# Tuning a nanobody against a bacterial KTSC domain protein

The starting design is a nanobody that sits across the strands and adjoining loops of a bacterial KTSC domain-containing protein, using all three CDR loops and some framework. Every structure and binding outcome here comes from computation rather than experiment.

Target: MEFPRSSVIKSADYDPEARTLDVTFRTDRRYTYFGVPDHVFDALVTASSAGEYFNTHIRDHYESERH

Starting nanobody: QVQLQESGGGLVQPGGSLRLSCAASGFPLGKHALYWVRQAPEKGLEWVSTITRRKGTTYYKDSVKGRFTVSRDNAKNTLYLQMNSLKPEDAAQYYCAKHNRDSSGSNTNFLYSFYRGQGTQVTVSS

Computed backbone of the complex, before any changes:
């Protein structure tokens, strides 16, 4: 999934079964977020500002690993 | 020099148990989130289990939850998958995997961006 209008997020790949959100940032840093529910990913995709939603609801709320 | 080597597969009857091992060399296994994935003939890769780096939090595919247990021994640099109550649908080539730091590929799919070993075959038959 690409986010062409976001200044923060370049793309994200969500696996609903594994509950993993793999985010590539505009800085080309890549992170995986663990235990992310479906509705959180859906909200990220539909948010008016994906970057603001991510920073508020995802970044510090889920265990993560930088690639 | 980075290597992952799976072992412990074999033939078991339904209801049987196997313990898979994944020996890592060239890197410290405890510095990575680790995954078990599997592939049955003529099917795509399927995620099975995750163990996270920091807290060691474990996640399982719903169909294996309660039957499979992932664990890690950092001193032996080895990941394990204990598989109990095996079913015919569990038969597959099993791989351990970690995130691939090289993102030069165009495919961003979670399962296909992994670095993984050669795999070990699990066969379940009556």
């Amino acid at each position: 999934m690409e986010f062409p209008r976001s200044s923060v997020i370049k793309s994200a790949d969500y696996d609903p079964e594994a509950r993993t959100l793999d985010v590539t940032f505009r800085t080309d840093r890549r992170y995986t977020y663990f235990g992310v529910p479906d509705h959180v990913f859906d909200a990220l995709v539909t948010a008016s500002s994906a970057g603001e939603y991510f920073n508020t609801h995802i970044r510090d709320h889920y265990e993560s690993e930088r690639h | 020099q980075v290597q992952l080597q799976e072992s412990g597969g074999g033939l078991v009857q339904p209801g049987g148990s196997l313990r898979l091992s994944c020996a890592a060399s060239g890197f410290p296994l405890g510095k990575h989130a680790l995954y078990w994935v599997r592939q049955a003939p003529e099917k795509g890769l399927e995620w099975v289990s995750t163990i996270t780096r920091r807290k060691g939090t474990t996640y399982y595919k719903d169909s294996v939850k309660g039957r499979f247990t992932v664990s890690r021994d950092n001193a032996k640099n080895t990941l394990y998958l204990q598989m109990n109550s095996l079913k015919p649908e569990d038969a597959a080539q099993y791989y351990c995997a970690k995130h691939n730091r090289d993102s030069s590929g165009s495919n961003t799919n979670f399962l296909y961006s992994f670095y993984r070993g050669q795999g070990t075959q699990v066969t379940v038959s009556s």

Numbering is sequential along each chain, not an antibody scheme, and residues are the binder's unless marked as the target's.

Ala33, Tyr35, Thr50, Thr52 and Tyr59 gather around target Phe34. Nearby, Thr52, Thr57 and the Lys55 backbone hydrogen-bond to target Glu63, and the Ala33 backbone to target Glu65. Framework residues Trp47 and Lys61 meet target Glu17, while CDR3 contributes His99, Arg101 and Phe110. Each trial starts from the best design so far, called the parent.

## Trial 1: Thr50→Leu

Thr50, in CDR2, rests against target Phe34. With leucine there, the predicted grip is greatly loosened, and the binder has no reliable placement. The larger side chain probably lacks room beside the ring.

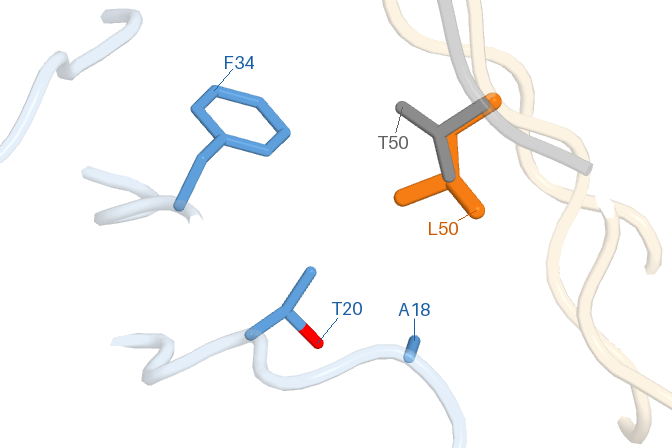
Thr50→Leu near target Ala18, Thr20 and Phe34, with the old side chain gray, the new one orange and target residues blue. Throughout, dashed lines are the polar contacts of just the one model drawn; only those that persist from model to model count as bonds in the text.

## Trial 2: Thr52→Lys + His99→Gln + Phe110→Met

Thr52 touches target Phe34 and Glu63, His99 hydrogen-bonds to target Thr32 and His67, and Phe110 lies against target Asp15 and Thr20. Changing all three is predicted to reduce affinity sharply. No dependable complex emerges, so the loss cannot be traced to one change.

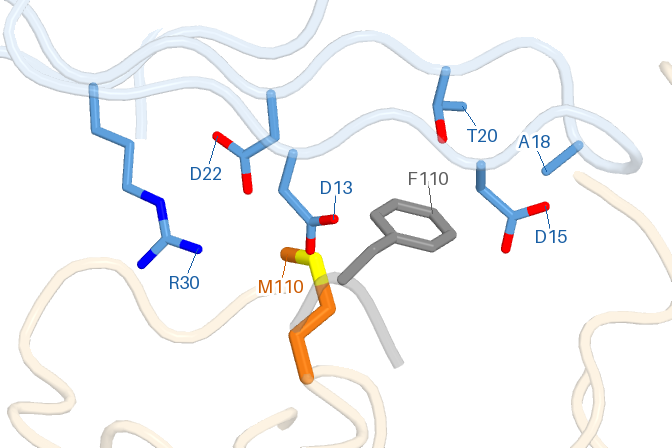
Phe110→Met overlaid on the parent's pose, near target Asp13, Asp15, Thr20 and Asp22.

## Trial 3: His32→Asn

His32, in CDR1, only grazes target Glu65. Asparagine makes modelled binding weaker. Its own contact is just as faint, but the distant Phe110 loses a backbone hydrogen bond to target Asp13, which may reflect a shift in how the binder sits.

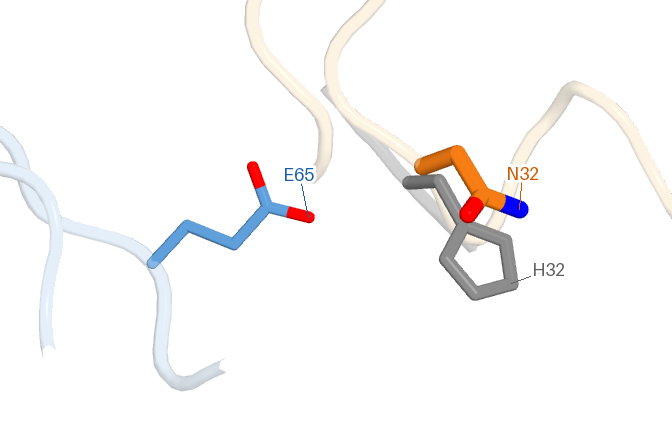
His32→Asn beside target Glu65.

## Trial 4: His32→Arg + His99→Arg + Gly105→Leu

His32 brushes target Glu65, His99 bonds to target Thr32 and His67, and Gly105 in CDR3 has no lasting partner. Together the changes tighten the predicted grip, and this design becomes the parent.

Arg32 forms a salt bridge with target Glu65. Arg99 forms another with target Asp22 while staying against target His67, and Leu105 merely skims target Arg30. Arginine is longer than histidine and more reliably charged, so reaching these carboxylates is a likely source of the gain, though this trial cannot divide the credit.

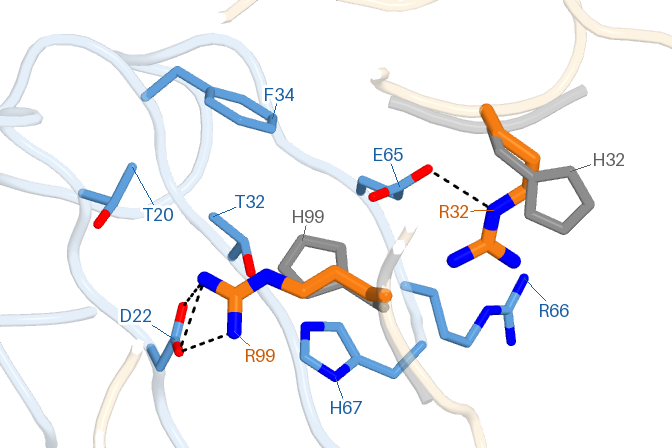
His99→Arg and His32→Arg with target Asp22, Thr32, Glu65 and His67.

## Trial 5: Ser104→Thr

Ser104, in CDR3, makes no consistent contact with the target. Threonine is predicted to preserve affinity, and the parent stays. The new residue finds no partner either, so its extra methyl group presumably has little to act on.

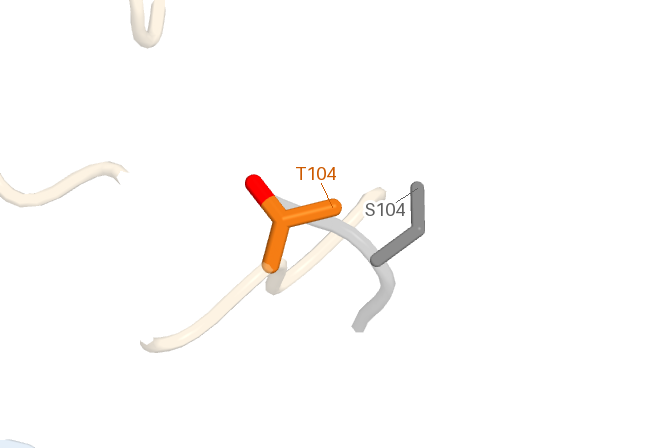
Ser104→Thr, with no target residue close enough to draw.

## Trial 6: Arg54→Lys

Arg54, in CDR2, sits at the fringe of target Glu63. Lysine makes computed binding essentially no different, so arginine remains. Both the positive charge and the marginal contact survive, which probably explains the tie.

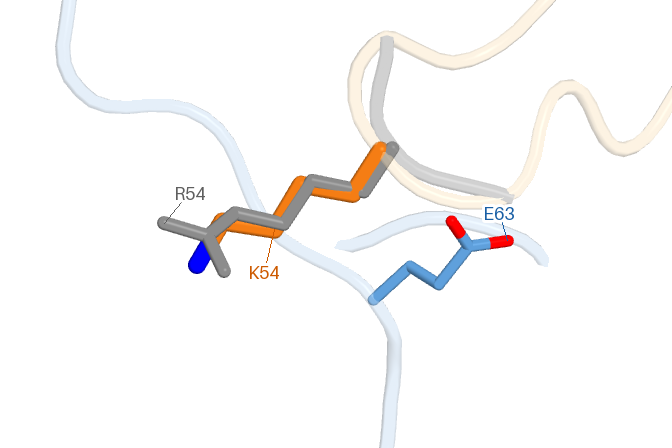
Arg54→Lys beside target Glu63.

## Trial 7: Asn107→Ser

Asn107, in CDR3, makes glancing contact with target Arg30. Shortening it to serine keeps the predicted grip about as it was, and the parent is retained. The contact disappears, suggesting that it contributes little.

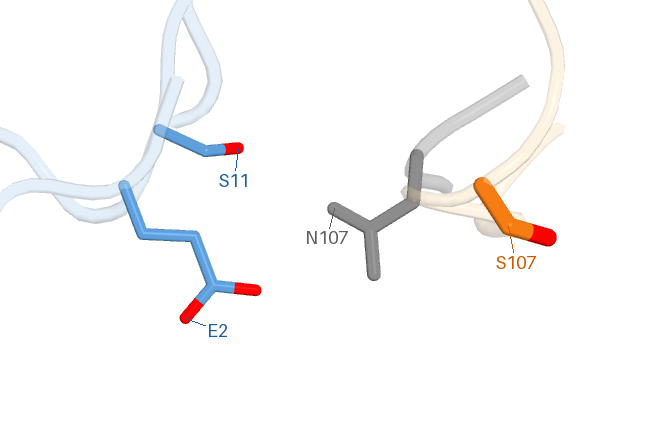
Asn107→Ser with target Glu2 and Ser11.

## Trial 8: Arg32→Tyr

Arg32 holds a salt bridge to target Glu65. Tyrosine is predicted to reduce affinity and is not kept. It hardly reaches the glutamate, which pairs with Arg101 instead. Meanwhile Glu46 comes near the like-charged target Glu17, and Phe110 loses its backbone bond to target Asp13. The substitute bridge apparently cannot offset these costs.

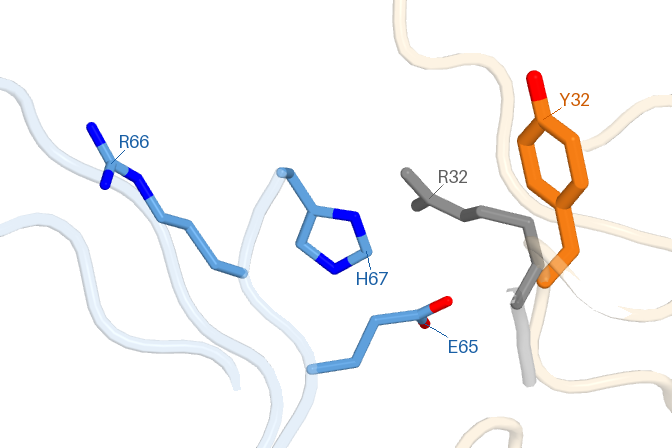
Arg32→Tyr near target Glu65, Arg66 and His67.

## Trial 9: Tyr59→Met

Tyr59, in CDR2, lies over target Phe34 and Gly35. Methionine makes predicted binding weaker. It keeps contact with target Phe34 but loses the glycine, and Glu46 again approaches target Glu17. A flat ring may cover the exposed backbone at a glycine better than a flexible chain can.

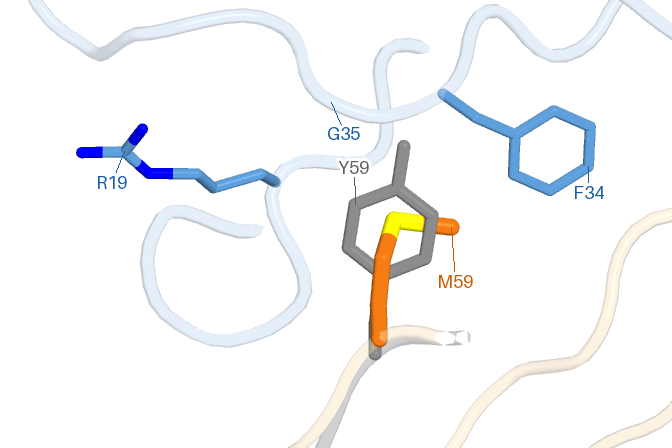
Tyr59→Met with target Arg19, Phe34 and Gly35.

## Trial 10: Phe110→Tyr

In this parent, Phe110 contacts target Asp15, Ala18 and Thr20, and its backbone bonds to target Asp13. Adding a hydroxyl tightens the modelled grip, and Tyr110 is carried forward.

Tyrosine stays against target Asp15 and now hydrogen-bonds to it, while the other contacts drop away. A ring that offers a donor plausibly suits this carboxylate better than a purely nonpolar one, even though it touches less of the target.

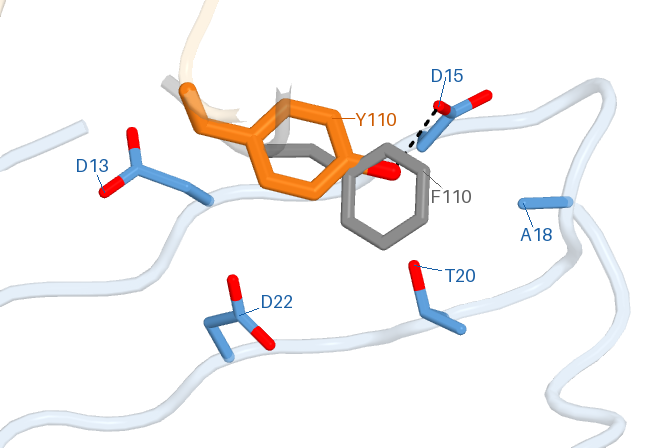
Phe110→Tyr among target Asp13, Asp15, Ala18 and Thr20.

## Trial 11: Thr50→Ala + Thr52→Leu + Tyr110→Lys

Both threonines touch target Phe34, Thr52 bonds to target Glu63, and Tyr110 bonds to target Asp15. The combination is predicted to reduce affinity severely, leaving no trustworthy bound arrangement. Removing hydroxyls while reshaping the surface against target Phe34 could explain it, but the individual effects are unresolved.

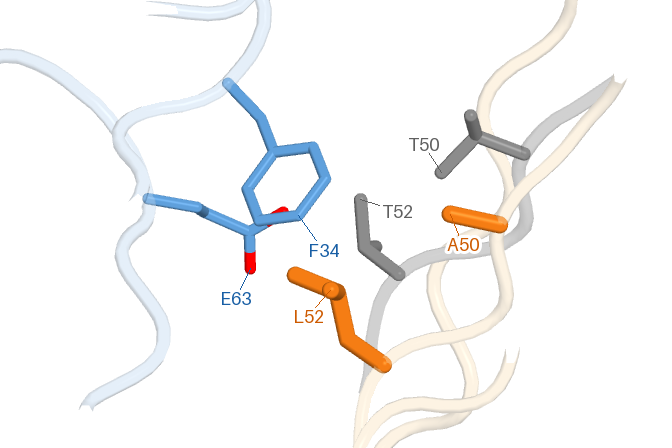
Thr52→Leu and Thr50→Ala with target Phe34 and Glu63.

## Trial 12: Ser103→Ala

Ser103, in CDR3, hydrogen-bonds through its backbone to target Arg30. Alanine leaves expected binding about the same and is not adopted. The bond persists, as is reasonable for an interaction that does not use the side chain.

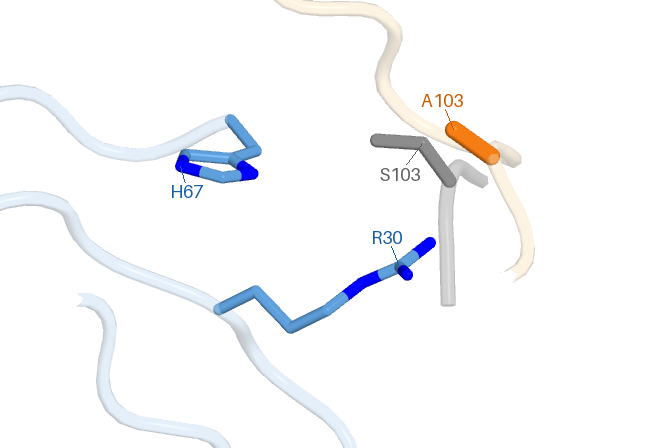
Ser103→Ala near target Arg30 and His67.

## Trial 13: Thr52→Tyr

Thr52 fits against target Phe34 and Glu63, hydrogen-bonding to the latter. With tyrosine in its place, the predicted grip is much looser.

The ring still touches both residues, but bonds to the backbone of target Gly35 instead. Lys55 loses its packing against target Glu63, Thr57 loses its bond to it, and Tyr59 moves from target Phe34 to target Ala18 and Arg19. The added bulk seems to displace much of CDR2, at a cost the new contacts do not repay.

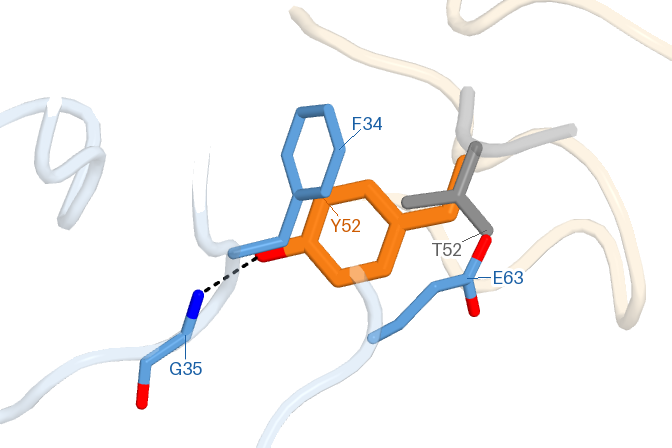
Thr52→Tyr with target Phe34, Gly35 and Glu63.

## Trial 14: Lys31→Glu

Lys31, in CDR1, has only a passing contact with target Glu65. Reversing its charge is predicted to enhance affinity, and Glu31 joins the parent. The glutamate is just as peripheral, so the contacts do not explain the gain. Simple charge matching would suggest the opposite result.

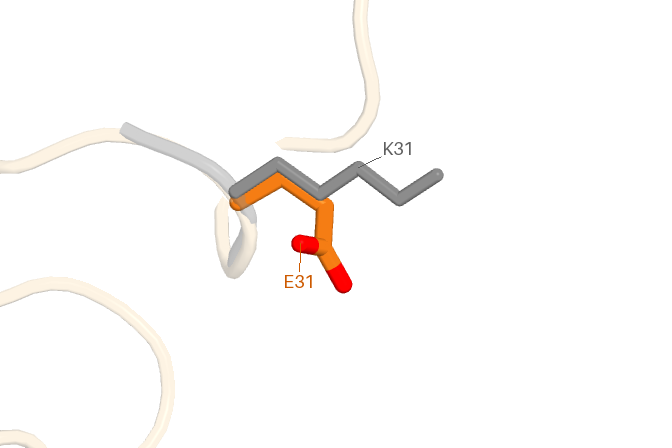
Lys31→Glu, with no target residue near enough to show.

## Trial 15: Thr57→Ser + Tyr110→Arg + Tyr112→Lys

Thr57 bonds to target Glu63 and Tyr110 to target Asp15, while Tyr112 in CDR3 has no regular partner. These changes make computed binding weaker.

Ser57 keeps its bond, Lys112 stays unengaged, and Arg110 trades target Asp15 for salt bridges with target Asp13 and Asp22. Losing the ring at 110 may matter, though it is not tested alone. New salt bridges evidently do not guarantee a better prediction.

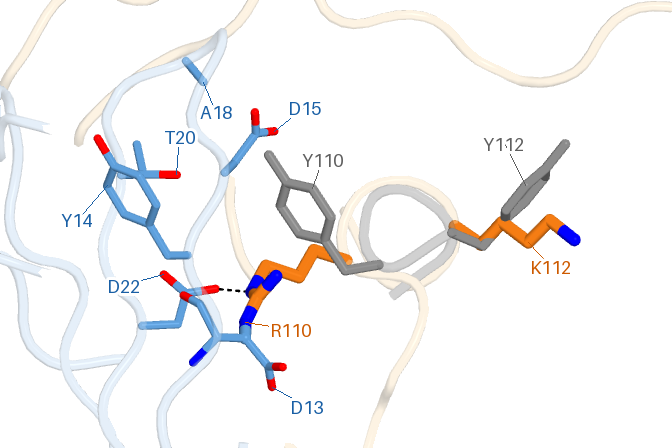
Tyr110→Arg and Tyr112→Lys with target Asp13, Asp15 and Asp22.

## Trial 16: Arg53→Ser

In this parent, Arg53 of CDR2 bonds to the backbone of target Ser64 and lies along target Glu65. Serine loosens the predicted grip. It loses the bond and scarcely meets the glutamate, probably because it is too short. A regained bond from the Lys55 backbone to target Glu63 does not appear to compensate.

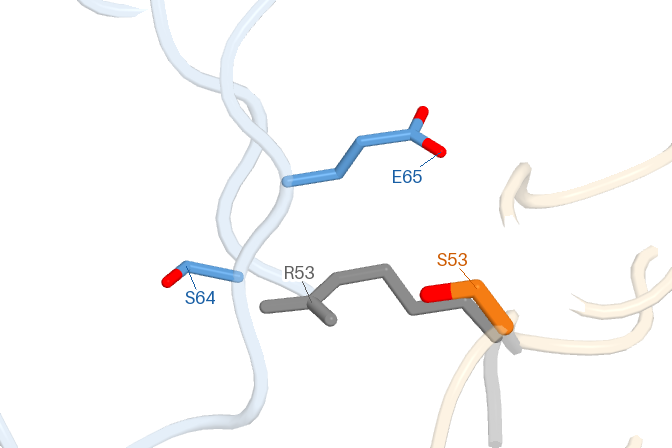
Arg53→Ser beside target Ser64 and Glu65.

## Trial 17: Arg32→Asn

Arg32 both leans on target Glu65 and pairs with its charge. Asparagine is predicted to reduce affinity. Only a slight contact remains, although Arg99 gains a hydrogen bond to target His67. Together with trial 8, this suggests that position 32 benefits from reach combined with positive charge.

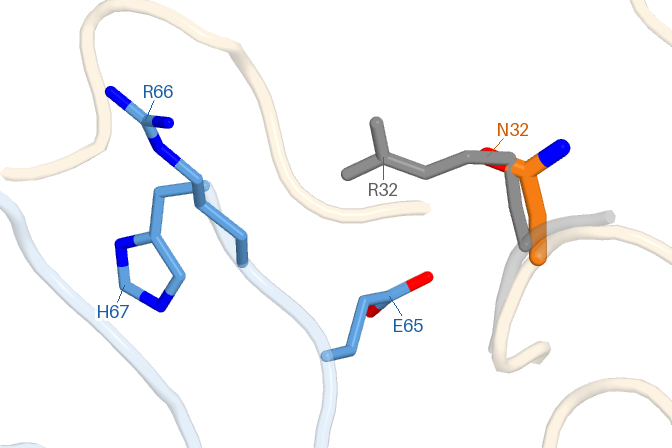
Arg32→Asn near target Glu65, Arg66 and His67.

## Trial 18: Lys55→Ala + Tyr59→Phe + Tyr110→Ala

Lys55 rests on target Glu63, Tyr59 covers target Gly35, and Tyr110 bonds to target Asp15. Trimming all three makes modelled binding far weaker. Phe59 touches target Phe34 and Gly35, but neither alanine keeps a stable contact. The two truncations are therefore the likelier cause, although no change is isolated.

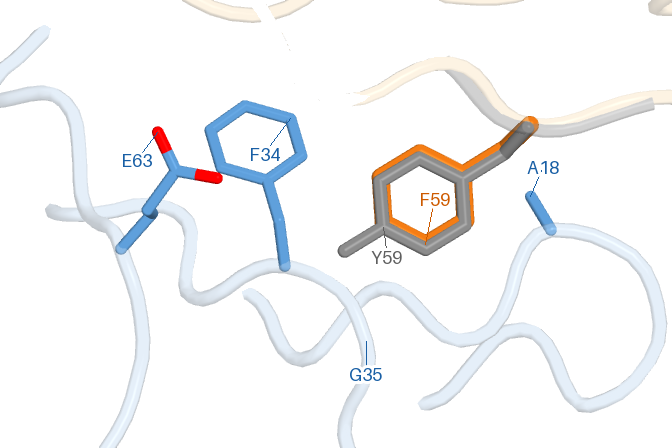
Tyr59→Phe with target Ala18, Phe34, Gly35 and Glu63.

## Trial 19: Gly30→Ser + Arg32→Tyr + Ser103→Ala

Gly30 in CDR1 has no settled contact, Arg32 bridges to target Glu65, and Ser103 now only brushes target Arg30. With these changes the predicted grip is greatly loosened, so the parent stands.

Ser30 and Ala103 are unengaged, Tyr32 gives up the salt bridge, and Arg53 loses its bond to target Ser64. Trials 8 and 12 point to Tyr32 more than Ala103. The steeper drop here could involve Ser30, the combination or the changed parent.

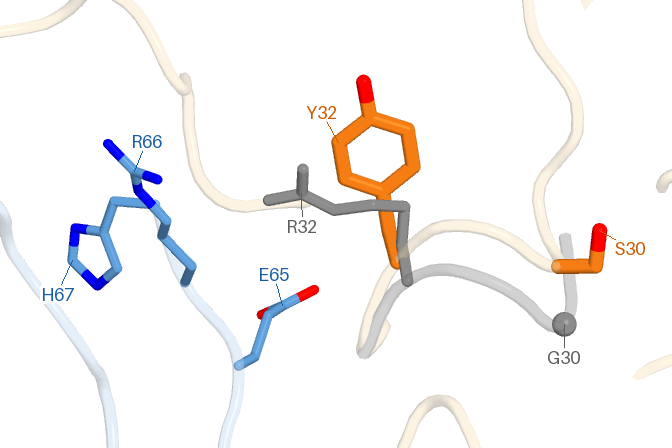
Arg32→Tyr and Gly30→Ser with target Glu65, Arg66 and His67.

## The final design and what the target wants

The best design is the one from trial 14, carrying Lys31→Glu + His32→Arg + His99→Arg + Gly105→Leu + Phe110→Tyr. It is predicted to bind far better than the start, with a confidently modelled interface.

Final nanobody: QVQLQESGGGLVQPGGSLRLSCAASGFPLGERALYWVRQAPEKGLEWVSTITRRKGTTYYKDSVKGRFTVSRDNAKNTLYLQMNSLKPEDAAQYYCAKRNRDSSLSNTNYLYSFYRGQGTQVTVSS

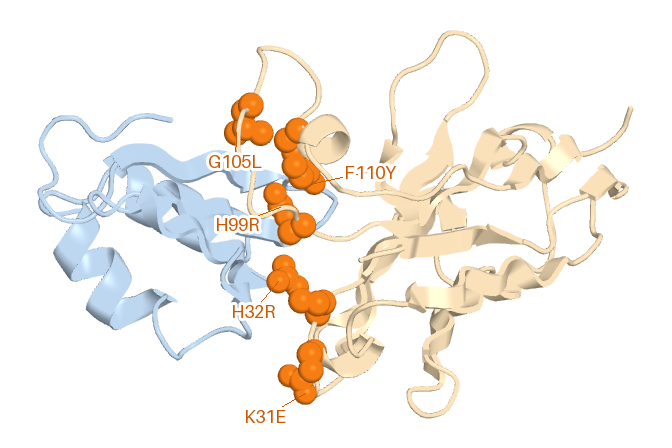
The final complex, with the target pale blue, the binder pale orange and side chains that differ from the start as orange spheres.

The predictions favor a compact center around target Phe34 and Glu63. That means small threonines at 50 and 52, a hydroxyl at 57, and an aromatic ring at 59 over target Gly35. Ala33, Trp47, Lys61 and Arg101 also line the interface, but no alternatives to them are tested.

Around that center, they favor long side chains with specific partners: Arg32 for target Glu65, Arg53 for the backbone of target Ser64, and Tyr110 for target Asp15. Arg99 pairs with target Asp22, though its benefit is seen only in combination. Glu31 is favored without a clear structural reason.

The changes to avoid, by these predictions, are added bulk at 50 or 52, a neutral residue at 32, a short one at 53, and loss of the ring at 59 or probably 110. Conservative changes at 54, 103, 104 and 107 matter little. Although this face of the target is acidic, positive charge appears to help only where its placement suits the rest of the interface.